The target is a bacterial N-acetylglucosaminyldiphosphoundecaprenol N-acetyl-beta-D-mannosaminyltransferase.

Target sequence: MSDKKYFKVRLEFDKVQLDQIIEDAIVNHKVGYVCSVESNNLTVANNDPAFLNVLNNALVNNCDGSVLAKILGWIHHEQLDSYIGADIFIKYVKKCKYRQFFLGNTPEVLVGLKENLTKIDPNIQNMHFETLPFRNVDEFDYQAIADMINEDSPDIIWVSLGAPKQELFMSKLQPFLKRGVMFGVGAVFNFNAGIGSVKRAPKWMLALRLEWLHRALEDPKKNVPRYWNFIKTLPRLIKEERQIIKT

Starting minibinder sequence: GDERFEEFFELTRDMDEEEFLEYYRDYLREARDFYGEDYFEDYFDYAGFGSEDEYIRRVYRLLQRYYRRQ

Modelled complex:
Amino acid sequence: MSDKKYFKVRLEFDKVQLDQIIEDAIVNHKVGYVCSVESNNLTVANNDPAFLNVLNNALVNNCDGSVLAKILGWIHHEQLDSYIGADIFIKYVKKCKYRQFFLGNTPEVLVGLKENLTKIDPNIQNMHFETLPFRNVDEFDYQAIADMINEDSPDIIWVSLGAPKQELFMSKLQPFLKRGVMFGVGAVFNFNAGIGSVKRAPKWMLALRLEWLHRALEDPKKNVPRYWNFIKTLPRLIKEERQIIKT
Amino acid sequence: GDERFEEFFELTRDMDEEEFLEYYRDYLREARDFYGEDYFEDYFDYAGFGSEDEYIRRVYRLLQRYYRRQ
């Protein structure tokens, strides 16, 4: 397991090593969680030591942001690529060999998700899908949630609550689980549910990894403030990262 | 357990479209408060729905198809 930190967060950029860590944990019945780290939750972690600890206590973290990976590659003089959480999700589903538990999101998303994933792996029809009550992360009954999961004893627990709530949730649930690797997947359930037509960036923007720009142009009042926290923090992050490299 | 997930289906199974619209508008309001507006607005913007009611009518048709297969 790599101890290398990028902007204070342990990130595993070697996709083969990341998958091996996850698969070994499943085989050895090790309880843990996996976070998809992108600009927003990385910014939160760099401004909140408790949340930083949550990310750094993960079994392993993938870099979900292509811009983030490029910035870090530039700073470290490395070829660093993102490993997108949506791709990880589908890859493990397509292996057709894991008992999986799908937790969170809304009922209609879970219905659509179950129907679509069953086309890939018919065994998913008999796997567990469960909503969570609308409660603050500190107010969940983690023992009751864990009892439900432990009765099923899944290999993989997919958690759809949205960052940073889902990372906090996984950290708080972990001590109560007897088995299973959790993944914080956010809206991945939604995009695999097949409920609507998806407005996509033009193919040339997707090929150049400019989807963030397409979203900012579509609704700048909404999307520009969301990226602003990362942009404001980035000079400090770069300065601190360069200091670490020099030592 | 899928009991809470199955309770949703038992509650909504016999609703007509207008009953479902009223019920699910309230449900989505609570869900927006819980998940945060950014989470749902990312999904709705990406999914390309013209209105919340258009989304809910699509959900109704999805659930009716699901109920027919049960």
């Amino acid at each position: 397991m790599s101890d290398k930190k990028y902007f204070k967060v342990r990130l595993e950029f070697d996709k083969v090593q990341l998958d091996q860590i996850i698969e070994d944990a499943i085989v050895n019945h090790k309880v843990g969680y996996v976070c998809s780290v992108e600009s927003n939750n990385l910014t939160v972690a760099n401004n909140d030591p408790a949340f930083l600890n949550v990310l750094n206590n993960a079994l392993v973290n993938n870099c979900d942001g292509s811009v983030l990976a490029k910035i870090l590659g530039w700073i470290h003089h490395e070829q660093l690529d993102s490993y997108i959480g949506a791709d990880i999700f589908i890859k493990y589903v397509k292996k057709c060999k894991y008992r999986q538990f799908f937790l969170g999101n809304t009922p209609e998303v879970l219905v659509g998700l179950k129907e679509n994933l069953t086309k890939i792996d018919p065994n998913i029809q008999n796997m567990h899908f469960e909503t969570l009550p609308f409660r603050n992360v500190d107010e969940f009954d983690y023992q009751a949630i864990a009892d439900m999961i432990n009765e099923d004893s899944p290999d993989i627990i997919w958690v759809s609550l949205g960052a940073p709530k889902q990372e906090l949730f996984m950290s708080k649930l972990q001590p109560f689980l007897k088995r299973g690797v959790m993944f914080g997947v956010g809206a991945v359930f939604n995009f695999n549910a097949g409920i609507g037509s998806v407005k996509r960036a033009p193919k040339w923007m997707l090929a150049l990894r400019l989807e963030w720009l397409h979203r900012a142009l579509e609704d700048p009042k909404k999307n520009v403030p969301r990226y602003w926290n990362f942009i404001k923090t980035l000079p400090r992050l770069i300065k601190e990262e360069r200091q670490i490299i020099k030592t | 357990g899928d009991e809470r997930f199955e309770e949703f289906f038992e509650l909504t199974r016999d609703m007509d479209e207008e009953e479902f619209l009223e019920y699910y508008r309230d449900y989505l309001r609570e869900a927006r408060d819980f998940y945060g507006e950014d989470y749902f607005e990312d999904y709705f913007d990406y999914a390309g729905f013209g209105s919340e009611d258009e989304y809910i009518r699509r959900v109704y048709r999805l659930l009716q198809r699901y109920y027919r297969r049960q």

All structures and outcomes here are computed predictions, and none has been measured.

The first variant changes binder tyrosine 35 to glutamate, aspartate 45 to leucine and tyrosine 46 to isoleucine. Tyr35 hydrogen-bonds to the target's Asn105 backbone and lies against its Leu161, Asp45 pairs with target Lys222, and Tyr46 rests on target Phe191. The variant ranks far lower than the start and cannot be placed reliably. Putting a carboxylate beside a leucine is a plausible cause, although any of the mutations could contribute.

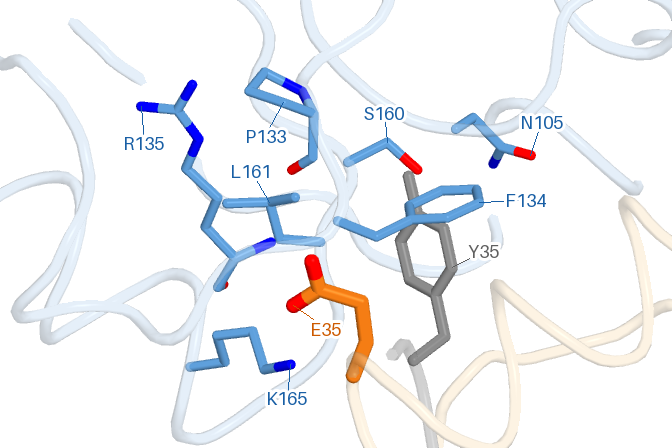
Tyrosine 35 to glutamate, overlaid on the starting pose, with the old side chain gray, the new one orange and target residues including Asn105 and Leu161 blue. The close-ups each come from a single predicted structure, whose polar contacts are dashed; some don't hold up in repeat predictions, and the text doesn't count them.

With the start still the current lead, binder tyrosine 24 goes to arginine. This helix 2 tyrosine leans on target Glu108 and hydrogen-bonds to it. The ranking is essentially unchanged, and the mutation is not kept. Arg24 forms a salt bridge with the same glutamate, apparently an even exchange of polar partners.

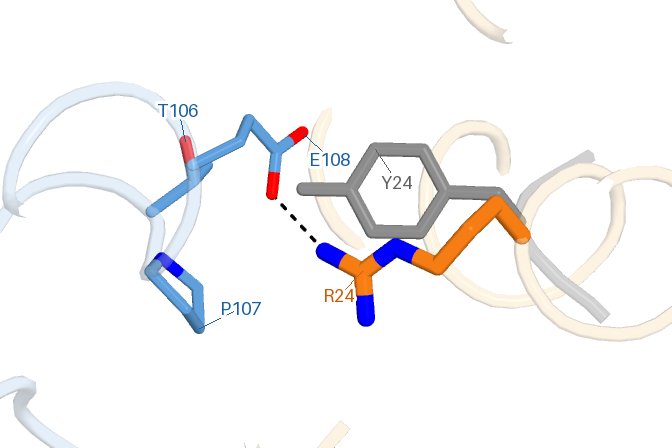
Tyrosine 24 to arginine, beside target Thr106, Pro107 and Glu108.

Next come binder phenylalanine 40 to threonine, alanine 47 to histidine and tyrosine 55 to arginine. Phe40 has no consistent partner, Ala47 grazes the target loop around Ser197, and Tyr55 contacts target Ile195 and hydrogen-bonds to target Glu108. The result is a predicted loss. The binder shifts, His47 only brushes the loop, and neither Thr40 nor Arg55 holds a contact. Losing the tyrosine's support is a likely contributor.

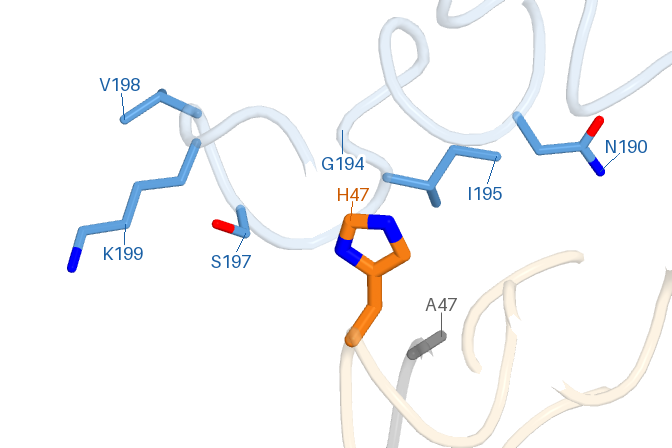
Alanine 47 to histidine, near target Ile195, Ser197 and Val198.

Binder tyrosine 27 to alanine alters a helix 2 residue that sits against target Thr106, Pro107 and Phe134. The predicted loss is large, with no dependable binding mode. A methyl group presumably cannot span these separate stretches of the target as the ring does.

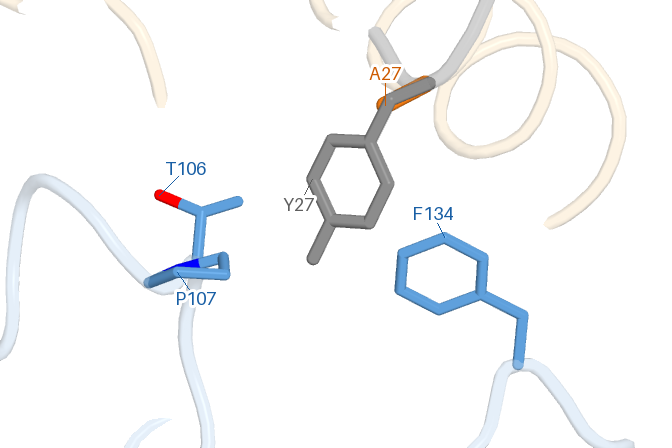
Tyrosine 27 to alanine, overlaid on the starting pose with target Thr106, Pro107 and Phe134.

Another variant combines binder tyrosine 35 to arginine, aspartate 38 to glutamate and aspartate 45 to asparagine. Tyr35 meets target Asn105 and Leu161, Asp38 has no stable contact, and Asp45 pairs with target Lys222. It ranks far lower, and its placement is uncertain. Both charges at position 35 have now accompanied large losses, suggesting a need for the ring, but Asp45 is also replaced each time.

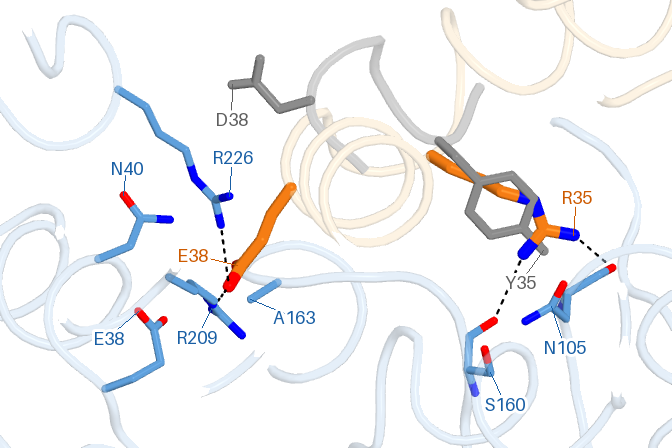
Tyrosine 35 to arginine and aspartate 38 to glutamate, with target residues including Asn105, Ser160 and Arg226.

Within binder helix 3, phenylalanine 40 goes to leucine, tyrosine 43 to phenylalanine and aspartate 45 to asparagine. Phe40 lacks a regular partner, Tyr43 lies on target Asn190 and Phe191, and Asp45 has its salt bridge to target Lys222. A large predicted loss follows, leaving no trustworthy contacts to inspect. The missing hydroxyl, the missing charge or altered packing within the binder could each be responsible.

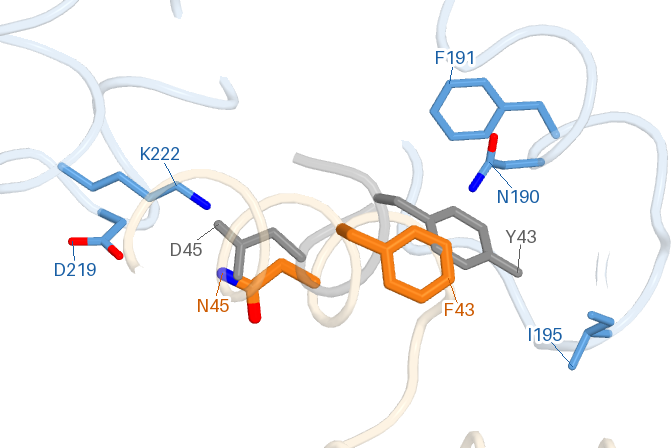
Tyrosine 43 to phenylalanine and aspartate 45 to asparagine, overlaid on the starting pose near target Asn190, Phe191 and Lys222.

The next mutations are binder phenylalanine 5 to valine, tyrosine 27 to glutamine and phenylalanine 34 to isoleucine. Phe5 covers target Pro107, Leu110, Val111 and Phe129, while Tyr27 reaches from target Pro107 to Phe134. Phe34 nestles among target Phe134, Arg135, Phe140, Leu161 and Lys165. This variant ranks far lower and finds no convincing pose. The smaller side chains probably leave much nonpolar surface uncovered, in keeping with the alanine result at position 27.

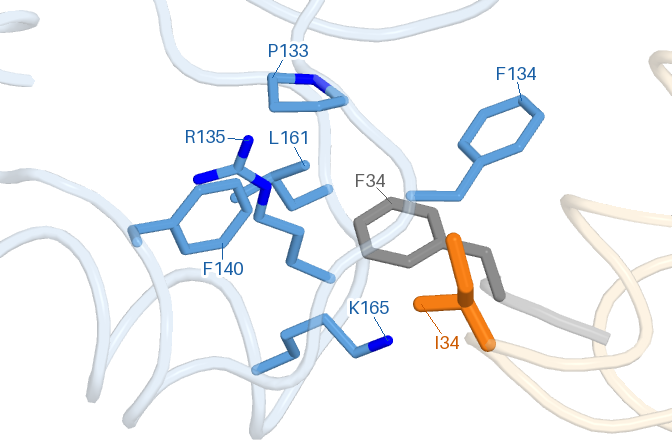
Phenylalanine 34 to isoleucine, overlaid on the starting pose among target Phe134, Phe140, Leu161 and Lys165.

In binder helix 4, valine 59, which touches target Glu108, goes to proline. The variant ranks lower. Pro59 keeps that contact, and others appear, including a backbone hydrogen bond from binder Ala47 to target Ser197. The contacts do not explain the loss, but proline lacks an amide hydrogen and may strain the helix.

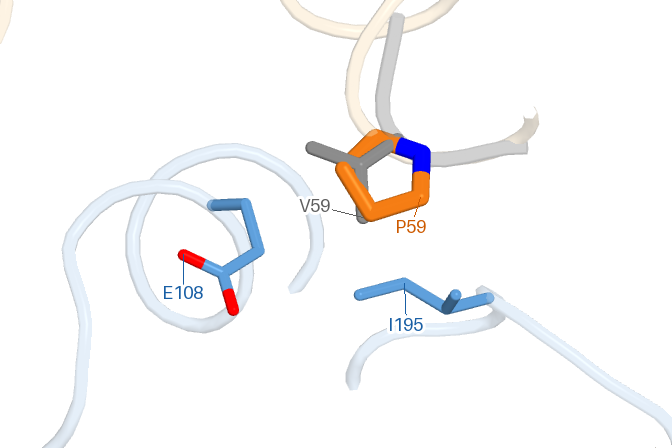
Valine 59 to proline, beside target Glu108 and Ile195.

Binder glutamate 30 to isoleucine changes a residue lying against target Phe134. There is no clear predicted gain or loss, so the start remains the current lead. Ile30 touches the same ring, as binder Tyr35 now does, while binder Tyr55 loses its hydrogen bond to target Glu108. Position 30 seems to accept either a charged or a nonpolar side chain.

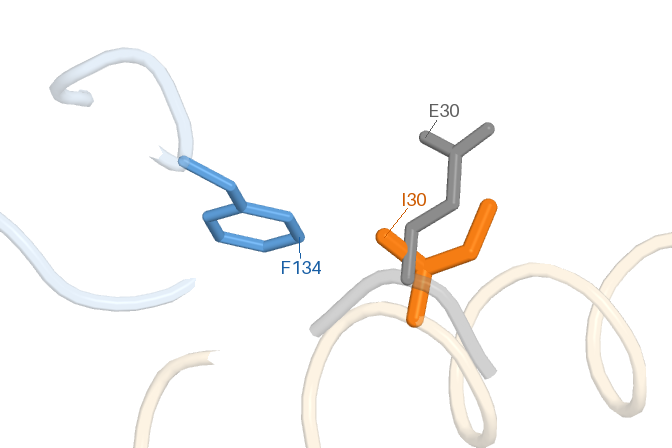
Glutamate 30 to isoleucine, beside target Phe134.

Back in binder helix 3, glutamate 37 goes to aspartate, tyrosine 39 to phenylalanine and aspartate 42 to glutamate. Glu37 has no lasting contact, and Asp42 pairs with target Arg226. Tyr39 lies over target Gly162, Gly186 and Ala187 and hydrogen-bonds to target Asn105 and Asn190. The variant ranks higher and becomes the current lead. Phe39 keeps the packing without those hydrogen bonds, and Glu42 reaches target Arg215 as well as Arg226. The longer acid may suit this basic patch, though its effect is not isolated.

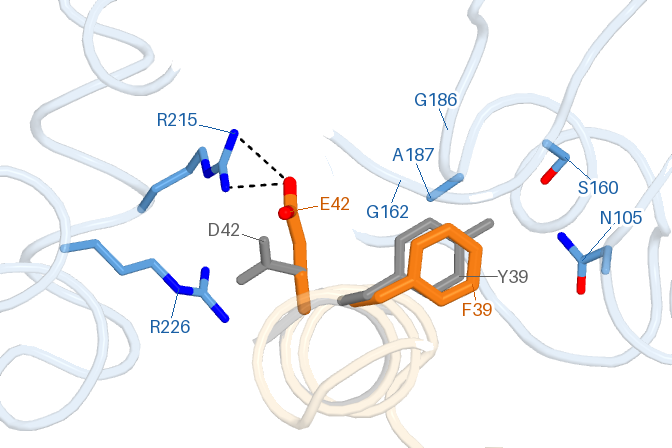
Tyrosine 39 to phenylalanine and aspartate 42 to glutamate, with target Gly162, Gly186, Ala187, Arg215 and Arg226.

On this background, binder arginine 58 goes to phenylalanine. The arginine now only skims target Ile195, Gly196 and Ser197. The predicted loss is large, and the binder has no well-defined position. Such light contacts offer little explanation for so large an effect.

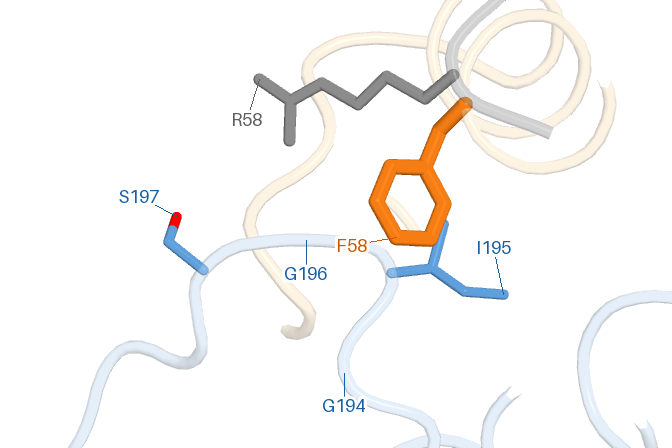
Arginine 58 to phenylalanine, overlaid on the current lead's pose near target Ile195, Gly196 and Ser197.

Binder tyrosine 43 to phenylalanine is then combined with tyrosine 66 to methionine and arginine 69 to glycine. The tyrosines touch target Asn190 and Val111 respectively, and Arg69 forms a salt bridge with target Glu115. The combination ranks far lower, without a reliable pose. Phe43 recurs in a large loss, which hints that the hydroxyl matters, but removing a ring and a salt bridge from helix 4 could also account for it.

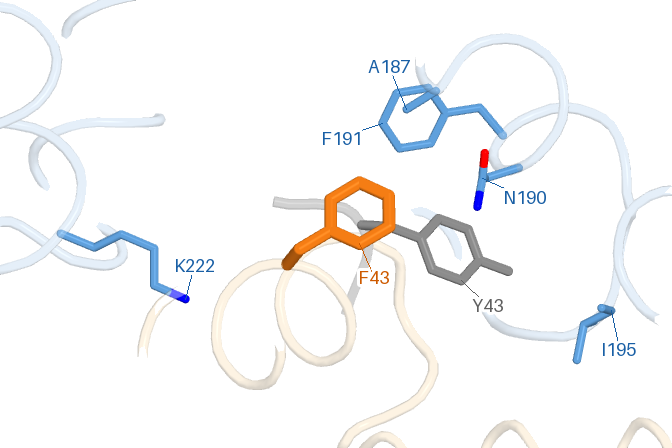
Tyrosine 43 to phenylalanine, overlaid on the current lead's pose near target Ala187, Asn190 and Phe191.

The following variant takes binder phenylalanine 8 to tyrosine, tyrosine 24 to methionine and arginine 58 to leucine. Phe8 rests on target Pro107, Tyr24 hydrogen-bonds to target Glu108, and Arg58 grazes the target's Ile195 loop. Together they give a large predicted loss and an unresolved placement. Unlike tyrosine or arginine, methionine cannot donate a side-chain hydrogen bond to the glutamate, which may be part of the cost.

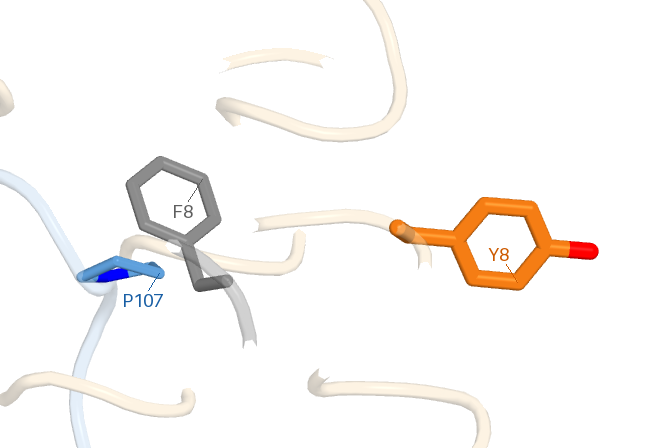
Phenylalanine 8 to tyrosine, overlaid on the current lead's pose beside target Pro107.

Binder phenylalanine 9 to leucine changes a helix 1 residue that presses on target Val111. This is a predicted gain, and it is carried forward. Leu9 itself hardly reaches the valine, but binder Leu63 now does, and binder Arg58 settles against target Ile195 and hydrogen-bonds to its backbone. The smaller side chain may let helix 4 sit more closely on the target.

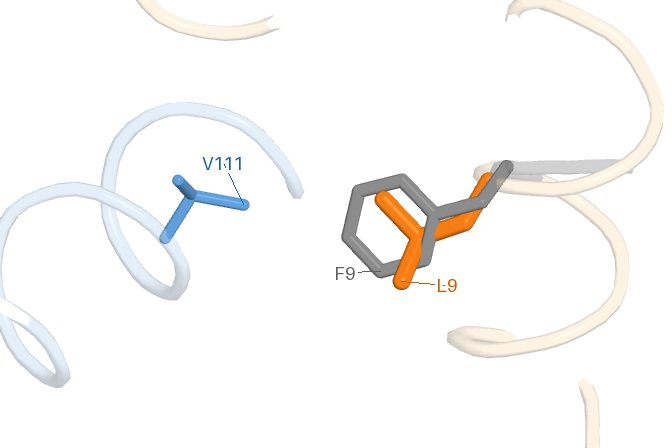
Phenylalanine 9 to leucine, beside target Val111.

Next, binder phenylalanine 8 goes to isoleucine, aspartate 37 back to glutamate and arginine 58 to phenylalanine. Phe8 touches target Pro107, Asp37 has no steady partner, and Arg58 holds target Ile195. Ranking higher, this variant becomes the current lead. Ile8 and Phe58 keep their predecessors' packing partners, and Glu37 stays free. The binder's N-terminus gains backbone hydrogen bonds with target Thr131 and Phe134, and its Asp2 pairs with target Arg135, while its Asp45 releases target Lys222. The N-terminal contacts may underlie the gain. Since Phe58 alone gave a large loss earlier, its effect appears to depend on the surrounding sequence, perhaps the smaller residues at 8 and 9.

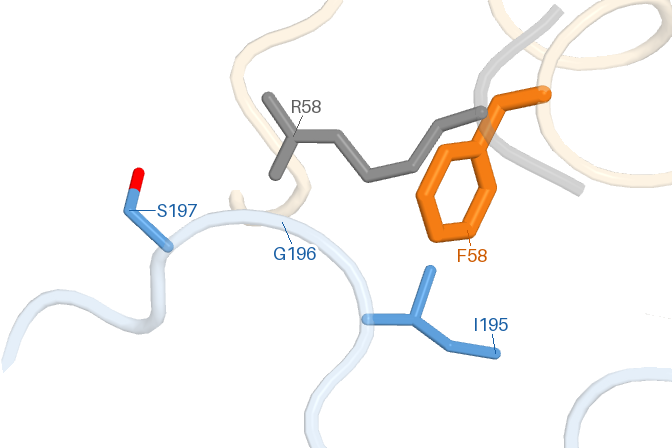
Arginine 58 to phenylalanine, beside target Ile195, Gly196 and Ser197.

Binder aspartate 38 to histidine is tried with phenylalanine 58 to arginine and valine 59 to tryptophan. Asp38 brushes target Lys222, Phe58 lies on target Ile195, and Val59 meets target Glu108. The outcome is a predicted loss. His38 finds no partner, Arg58 regains its hydrogen bond, and Trp59 spreads over target Pro107, Glu108 and Val111. However, binder Glu42, Leu62 and Tyr66 lose interactions with target Arg226, Glu108 and Lys114 respectively, so the bulky indole may be displacing other parts of the interface.

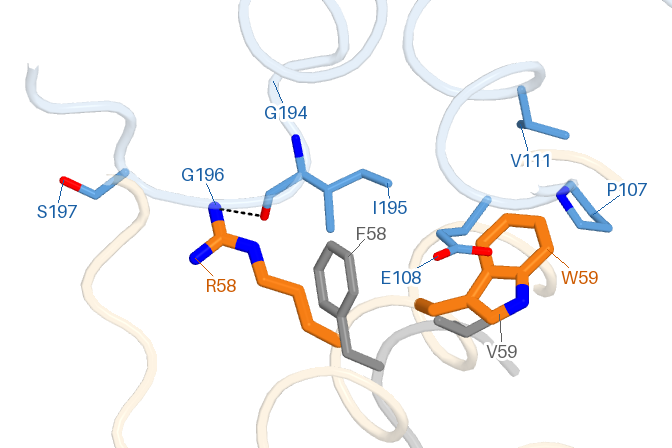
Valine 59 to tryptophan and phenylalanine 58 to arginine, with target Pro107, Glu108, Val111 and Ile195.

A further variant changes binder glutamate 37 to tyrosine, phenylalanine 39 to arginine and glutamate 41 to valine. Glu37 makes no consistent contact, Phe39 covers target Gly162, Gly186 and Ala187, and Glu41 just reaches target Lys222. It ranks far lower, with no credible docking. Arginine at 39 is the likeliest cause, since it brings a charge to a surface that accommodates both neutral rings tried.

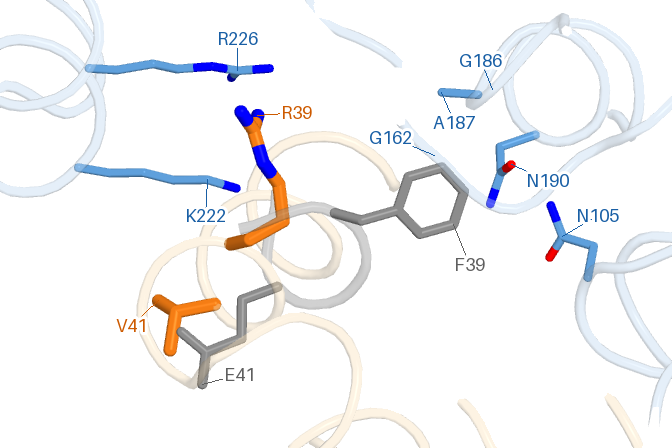
Phenylalanine 39 to arginine and glutamate 41 to valine, overlaid on the current lead's pose near target Gly162, Gly186, Ala187 and Lys222.

The best design overall carries phenylalanine 8 to isoleucine, phenylalanine 9 to leucine, tyrosine 39 to phenylalanine, aspartate 42 to glutamate and arginine 58 to phenylalanine. It ranks far higher than the start, and its interface is predicted with confidence.

Final sequence: GDERFEEILELTRDMDEEEFLEYYRDYLREARDFYGEDFFEEYFDYAGFGSEDEYIRFVYRLLQRYYRRQ

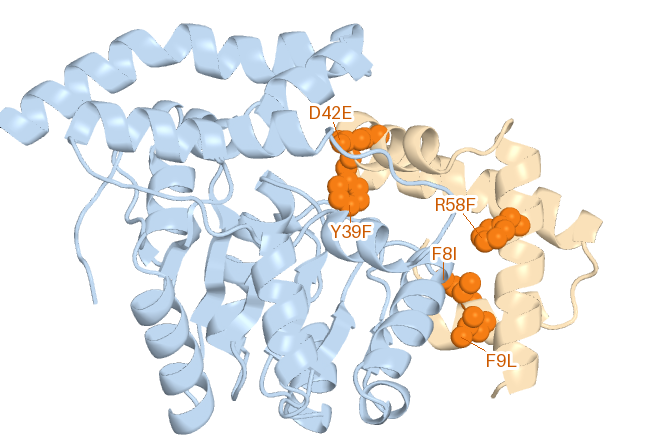
The final complex, with the target pale blue, the binder pale orange and side chains that differ from the start as orange spheres.

The predictions favor a binder that lays aromatic rings across this target's nonpolar patches. Binder Tyr27, between target Pro107 and Phe134, has the most direct support. Binder Phe5 near target Leu110, Phe34 and Tyr35 around target Leu161, and Tyr43 on target Asn190 also look important, though they were only changed in combination. Position 39 appears to want a neutral ring over target Gly162, Gly186 and Ala187.

Around those rings, the favored design offers hydrogen-bond donors at 24 and 55 to target Glu108, glutamate at 42 to target Arg226, and arginines at 65 and 69 to target Glu115. Leucine is preferred to phenylalanine at 9, position 30 is tolerant, and Phe58 is accepted only in the background containing Ile8 and Leu9. The predictions argue against shrinking the central rings or putting proline at 59 and, less directly, against charges at 35 or 39 and tryptophan at 59.